Engineer: Our target is human nucleoredoxin-like protein 2 (NXNL2), at a site formed by loops and neighbouring helices and strands. The binder is an antibody Fv.

Target: MVDILGERHLVTCKGATVEAEAALQNKVVALYFAAARCAPSRDFTPLLCDFYTALVAEARRPAPFEVVFVSADGSSQEMLDFMRELHGAWLALPFHDPYRHELRKRYNVTAIPKLVIVKQNGEVITNKGRKQIRERGLACFQDWVEAADIFQNFSV

Starting design: VH: QVQLVQSGAEVKKPGSSVKVSCKASGYDFSSYAIHWVRQAPGQGLEWMGEIIPSSGEADYNQRFKGRVTITADESTSTAYMELSSLRSEDTAVYYCARDSEEGDSAFDIWGQGTLVTVSS VL: DIVMTQTPLSLSVTPGQPASISCRSSQSLLYSDGETYLHWYLQKPGQSPQLLIYEVSNRFSGVPDRFSGSGSGTDFTLKISRVEAEDVGVYYCMQSTQWPYTFGQGTKLEIK

Folding the sequences together gives this model.
Amino acid sequence: MVDILGERHLVTCKGATVEAEAALQNKVVALYFAAARCAPSRDFTPLLCDFYTALVAEARRPAPFEVVFVSADGSSQEMLDFMRELHGAWLALPFHDPYRHELRKRYNVTAIPKLVIVKQNGEVITNKGRKQIRERGLACFQDWVEAADIFQNFSV
Amino acid sequence: QVQLVQSGAEVKKPGSSVKVSCKASGYDFSSYAIHWVRQAPGQGLEWMGEIIPSSGEADYNQRFKGRVTITADESTSTAYMELSSLRSEDTAVYYCARDSEEGDSAFDIWGQGTLVTVSS
Amino acid sequence: DIVMTQTPLSLSVTPGQPASISCRSSQSLLYSDGETYLHWYLQKPGQSPQLLIYEVSNRFSGVPDRFSGSGSGTDFTLKISRVEAEDVGVYYCMQSTQWPYTFGQGTKLEIK
Repeated sequence: MVDILGERHLVTCKGATVEAEAALQNKVVALYFAAARCAPSRDFTPLLCDFYTALVAEARRPAPFEVVFVSADGSSQEMLDFMRELHGAWLALPFHDPYRHELRKRYNVTAIPKLVIVKQNGEVITNKGRKQIRERGLACFQDWVEAADIFQNFSV
Repeated sequence: QVQLVQSGAEVKKPGSSVKVSCKASGYDFSSYAIHWVRQAPGQGLEWMGEIIPSSGEADYNQRFKGRVTITADESTSTAYMELSSLRSEDTAVYYCARDSEEGDSAFDIWGQGTLVTVSS
Repeated sequence: DIVMTQTPLSLSVTPGQPASISCRSSQSLLYSDGETYLHWYLQKPGQSPQLLIYEVSNRFSGVPDRFSGSGSGTDFTLKISRVEAEDVGVYYCMQSTQWPYTFGQGTKLEIK
């Protein structure tokens, strides 16, 4: 995600820092807007975790897929506890990075949880990622990877 | 049951302010934006602004030129709209409404409305 | 501001007959995410508005299937296949593609 995350750093649930470009290059990226204190976020997060685990963590050939959590939590501790309790082994914007607010405005997030699937240049593939996972499970990823033009790059 | 319950009708003098409350129940207040919409007698609907309770961020229709302030209190699940420097043309029914689960700013739950009458 | 224009402004319909309401926007309602944020509401006499159709053609939960929405770009239509007595009221289209969000002026539906 070079275009929308630039030279920013992302964090893991253990507090390790990674460079956004290195972590996200050549992947379908899901921007996950959520908060620990919001019940619908807590209800969806395990489903997203199962989806991510099947595609990435437990797959023989991991899919080119990554999740970036964009927290609406009220404190860094709430954010980290949420990630440790319910999240998969994906990434997040640092709590103190004001870019969290810019992304919410850029993608017009007025209700959470919201899962926005984006191309490498930040264009929206779908803002209905939560609904698609609930209705179609893993099958929805095929549509996302095709729309991202990564399928063309991957098959070469 | 999901509902939004608003404060009662008010009669105000020109130049004063009014603050209307909107109490949410039956759903997670912090997860959905609250919008304010007004309807003058015999007229259509006019969007005034919105607030995202989890962030406290509000956005306004510029037609009100800084006269409107929208706030939310997560601890009481209540949103507020304050309109200042009231004029007779501000006489209207004021609605609060909830953003849908889709986050598309379709308003799927509406309050009962609050009549504000501005008379000299 | 995006201007929303409804036609007709008033409609008298015999029960059981179809009705059609047009909504036209002053510019495209297609947003950069590929979605079109055009919604329809019904305000029954003495009540708050209620959501009927969201994002052009999706019926909201509990809305009868005699209501349907269609359109794209700047031209949208709400259809009622067979009007019933409970359908009386004022119908509004609304766009949420761009701030400020704006409504059509309303279409009053009456039973003959």

How do they meet?

Analyst: All structures and binding outcomes here are computed predictions, not assay results. Binder residues carry HC or LC for heavy or light chain, unprefixed residues are the target's, and numbering is sequential along each chain. HC S31 and HC A33 form backbone hydrogen bonds with I112 and T110, while acidic binder residues pair with R37, K105 and K128.

Engineer: How would you classify the effect of LC D33H on affinity?

Analyst: Enhancing, as predicted, so this becomes the working design. In CDR-L1, aspartate lay against V124 and hydrogen-bonded to N127; histidine only grazes I125. That local loss doesn't explain the gain, which may come from new contacts elsewhere, including HC I52 against T110 and HC E57 against R104.

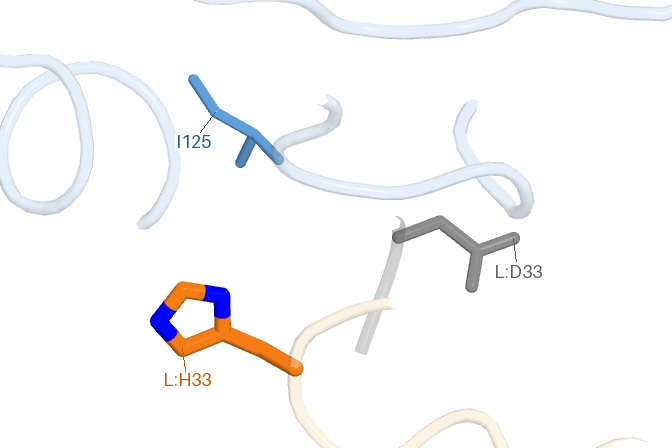
LC D33H near I125, with the old side chain gray, the new one orange and target residues blue. Throughout, dashed lines are the polar contacts of just the one model drawn; the description keeps to bonds found in a majority of the models.

Engineer: Is HC D28H/P53Y/E102D with LC S32Y/Y101Q likely to strengthen binding?

Analyst: No, it is predicted to weaken it greatly. HC D28 had engaged A39 and P40, while the other positions made only glancing contacts. This mutant has no reliable modelled placement. Losing the CDR-H2 proline might disturb that loop, but no single mutation can be blamed.

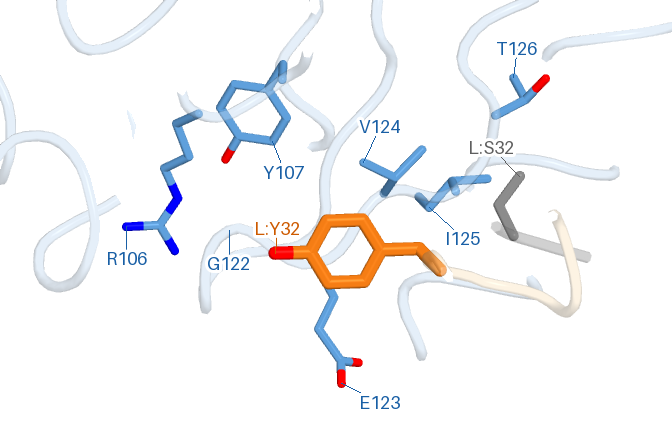
LC S32Y near Y107, V124 and I125.

Engineer: Against the working design, does HC S30W/S31I/I52Y with LC H33L improve binding?

Analyst: No, predicted binding declines sharply. HC W30 and HC I31 spread over C38 and I112, HC Y52 retains contact with R104 and T110, and LC L33 meets I125. However, hydrogen bonds from HC D28 to A39 and HC S54 to R37 disappear. Added bulk may displace the loops, though the cause isn't isolated.

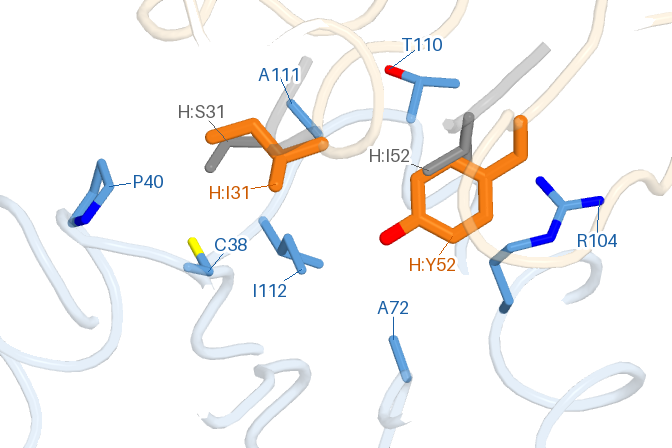
HC S31I/I52Y with C38, P40, R104, T110 and I112.

Engineer: Is HC S54I/S55W/S105W with LC H33D/H39Y enhancing, neutral or detrimental?

Analyst: Enhancing, by prediction, and it becomes the working design. In CDR-H2, HC I54 trades a backbone hydrogen bond to R37 for packing against A35, R37, C38, A72 and I112. HC W55 nestles against F33, A72, R100, H101 and R104, where serine hardly reached the target. In CDR-H3, HC W105 gives up serine's hydrogen bond to T110, covers T110 and N108, and bonds to the N108 backbone.

The reversion to LC D33 restores its V124 and N127 contacts, LC Y39 makes no lasting contact, and HC D104 gains salt bridges to K114 and K128. Burying more nonpolar surface plausibly helps, but the credit belongs to the set.

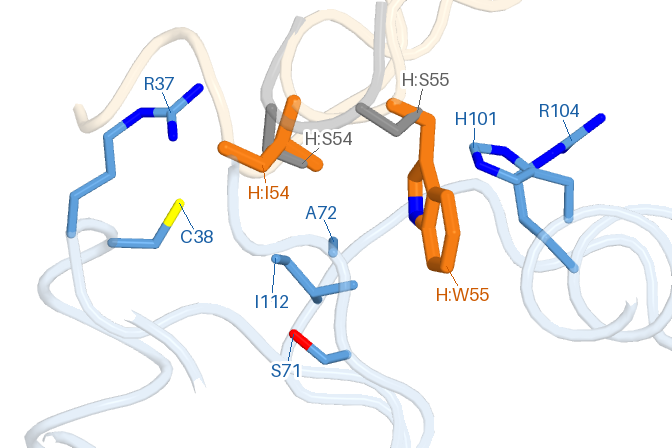
HC S54I/S55W with R37, C38, A72, H101, R104 and I112.

Engineer: Is HC I54V with LC Y39H likely to strengthen binding?

Analyst: No, the prediction is neutral, so neither is kept. Valine holds C38, A72 and I112, exchanging packing against A35 and R37 for a backbone hydrogen bond to R37. Neither residue at LC 39 consistently reaches the target.

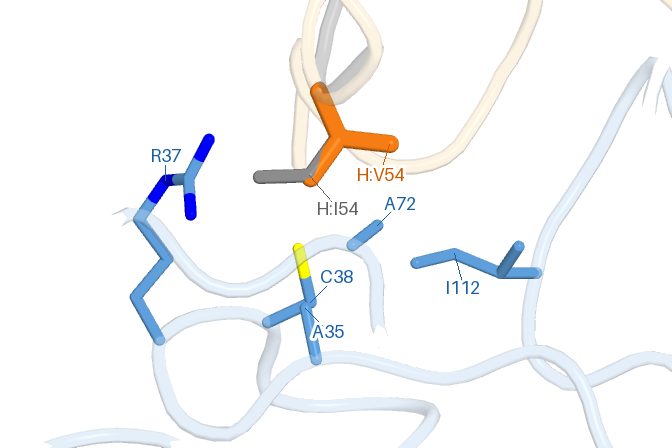
HC I54V with A35, R37, C38, A72 and I112.

Engineer: Does HC I54V alone improve on the working design?

Analyst: No, computed binding is on a par. The same exchange occurs, suggesting that the hydrogen bond roughly offsets the packing lost with the shorter side chain.

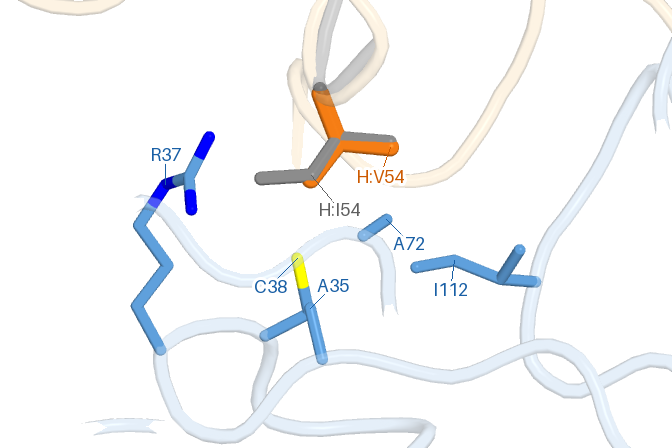
HC I54V beside R37, C38, A72 and I112.

Engineer: How would you classify HC I52L?

Analyst: Neutral in the predictions. Both isomers rest against T110 from CDR-H2. The salt bridge to R104 passes from HC E57 to HC E50, which may be an even trade.

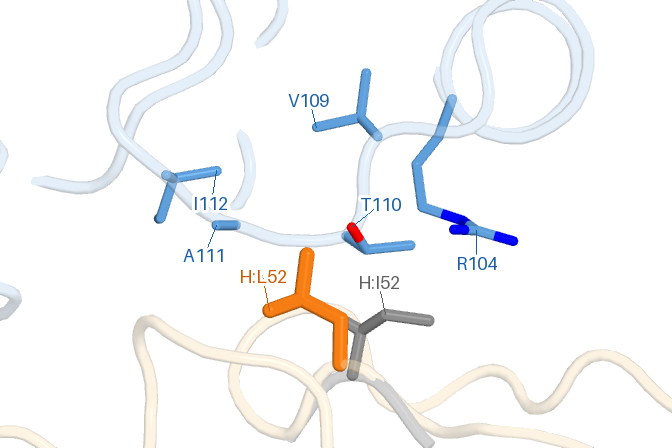
HC I52L near R104, T110 and I112.

Engineer: Is HC S31Y with LC Y31F likely to strengthen binding?

Analyst: No, it is expected to be neutral. HC Y31 keeps the backbone bond to I112 and reaches R37 and C38, but HC I54 loses A35 and R37, so the two may compete for room. LC F31 touches V124 as tyrosine did, a contact that apparently needs no hydroxyl.

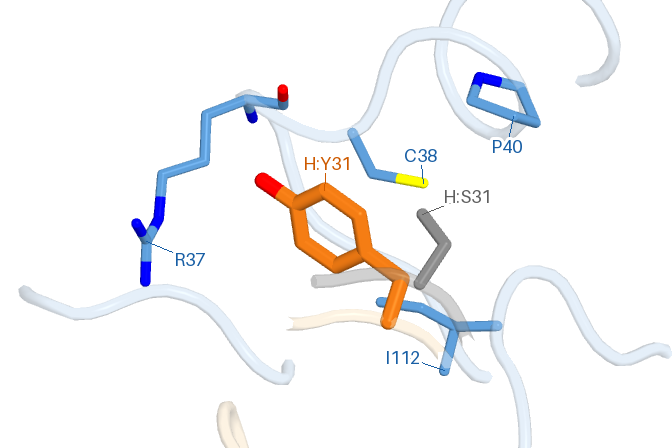
HC S31Y with R37, C38, P40 and I112.

Engineer: Does the LC Y39H/T97Y mutant bind better than the working design?

Analyst: No, predicted binding is comparable. These positions, in CDR-L1 and CDR-L3, have no persistent target contact before or after.

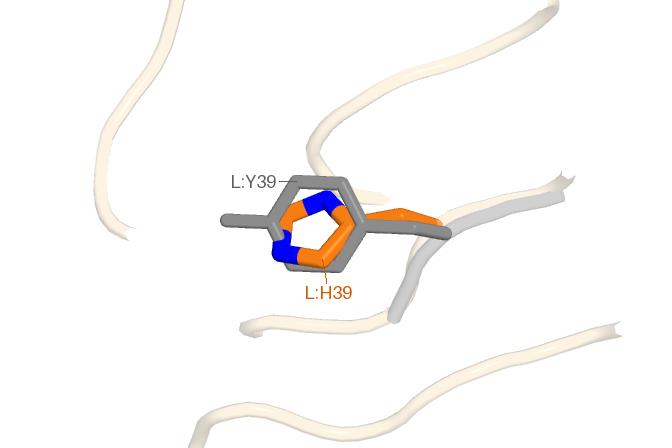
LC Y39H, with no target residue close enough to draw.

Engineer: Is HC I52L/I54V enhancing, neutral or detrimental?

Analyst: Slightly enhancing, as modelled, and the pair enters the working design. HC L52 stays against T110, and HC V54 again swaps some packing for the bond to R37. Each was neutral alone, and the contacts don't explain their small joint advantage.

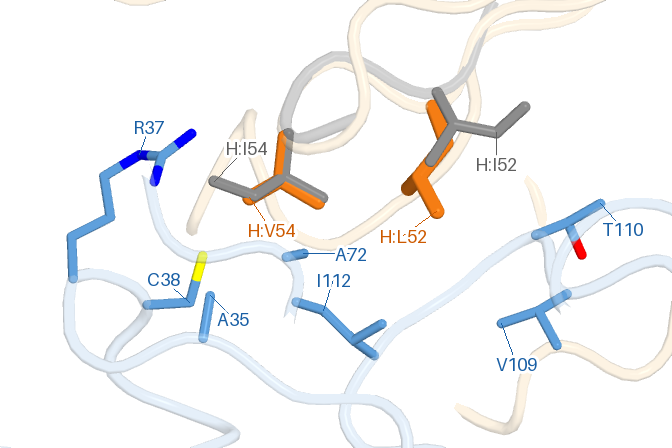
HC I52L/I54V with R37, C38, A72, T110 and I112.

Engineer: Is LC Y39H alone likely to strengthen binding?

Analyst: No, it is predicted to be neutral. Neither ring engages the target steadily, which suggests that this tyrosine contributed little when it arrived with the tryptophans.

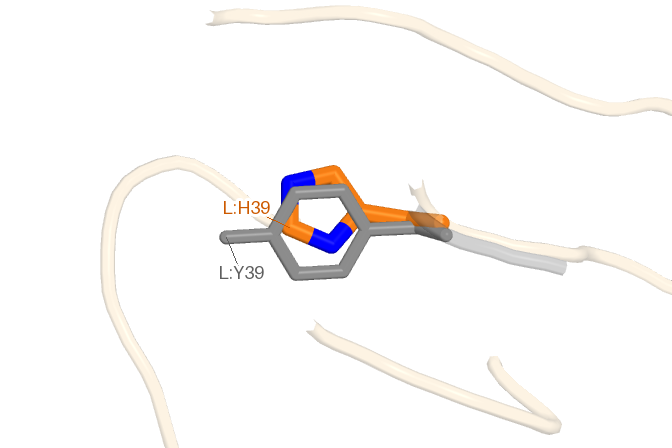
LC Y39H, without any target residue in drawing range.

Engineer: Does LC Y39H/Q98H improve on the working design?

Analyst: No, modelled binding is level. Neither position holds the target before or after. In CDR-L3, neighbouring LC W99 loses contact with N108 at no evident net cost.

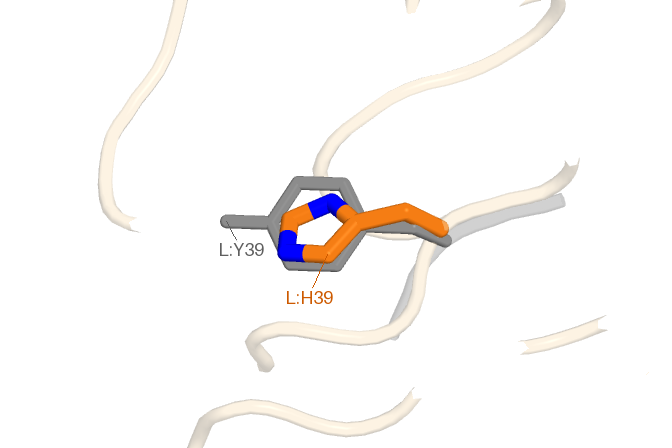
LC Y39H, with the target too distant to show.

Engineer: How would you classify HC S31F with LC D33W?

Analyst: Neutral for predicted affinity. HC F31 keeps its backbone bond to I112 and shifts from P40 to R37 and C38, where HC V54 loses contacts. LC W33 leaves V124 and N127 for K119, I125 and A147. The larger rings seem mainly to redistribute contacts.

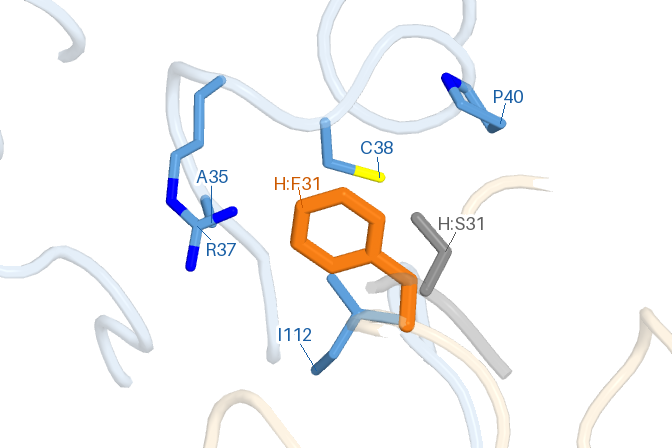
HC S31F with R37, C38, P40 and I112.

Engineer: Is LC Y54D likely to strengthen binding?

Analyst: No, the computed effect is neutral. This framework position has no stable target contact either way. Elsewhere, HC D28 gains a hydrogen bond to A39 and HC L52 meets V109, while HC S31 loses packing against I112.

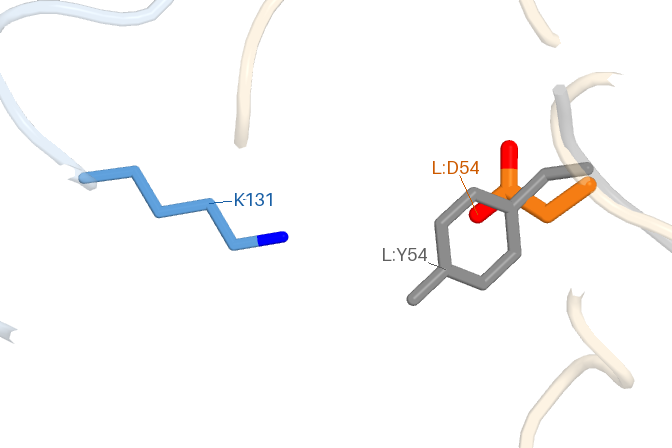
LC Y54D near K131.

Engineer: Which design is best overall?

Analyst: The one carrying HC I52L/S54V/S55W/S105W and LC H39Y relative to the start. It is predicted to bind far better, with a confidently modelled interface.

Final design: VH: QVQLVQSGAEVKKPGSSVKVSCKASGYDFSSYAIHWVRQAPGQGLEWMGEILPVWGEADYNQRFKGRVTITADESTSTAYMELSSLRSEDTAVYYCARDSEEGDWAFDIWGQGTLVTVSS VL: DIVMTQTPLSLSVTPGQPASISCRSSQSLLYSDGETYLYWYLQKPGQSPQLLIYEVSNRFSGVPDRFSGSGSGTDFTLKISRVEAEDVGVYYCMQSTQWPYTFGQGTKLEIK

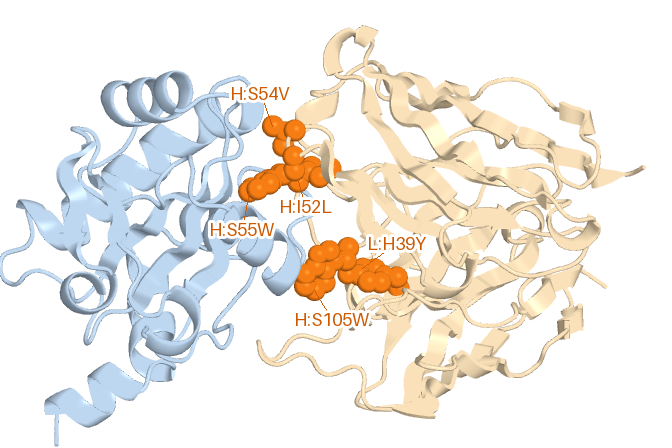
The final complex, with the target pale blue, the binder pale orange and side chains that differ from the start as orange spheres.

Engineer: What does this target want from a binder?

Analyst: The predictions favor backbone pairing of HC S31 and HC A33 with I112 and T110, surrounded by hydrophobic packing. That means an aliphatic residue at HC 52 against T110, valine or isoleucine at HC 54 against C38, A72 and I112, and tryptophans at HC 55, by F33 and H101, and HC 105, by N108. The tryptophans' separate contributions remain untested. Acidic residues complement the basic rim: HC E74 pairs with R37, HC D59 with R104, and HC D104 and LC E55 with K128.

Mutants with aromatics at HC 31, or with changes only at LC positions off the interface, offer no predicted gain. Avoid crowding HC 30, HC 31 and HC 52 together, and be wary of replacing HC D28 and HC P53 amid several other loop changes.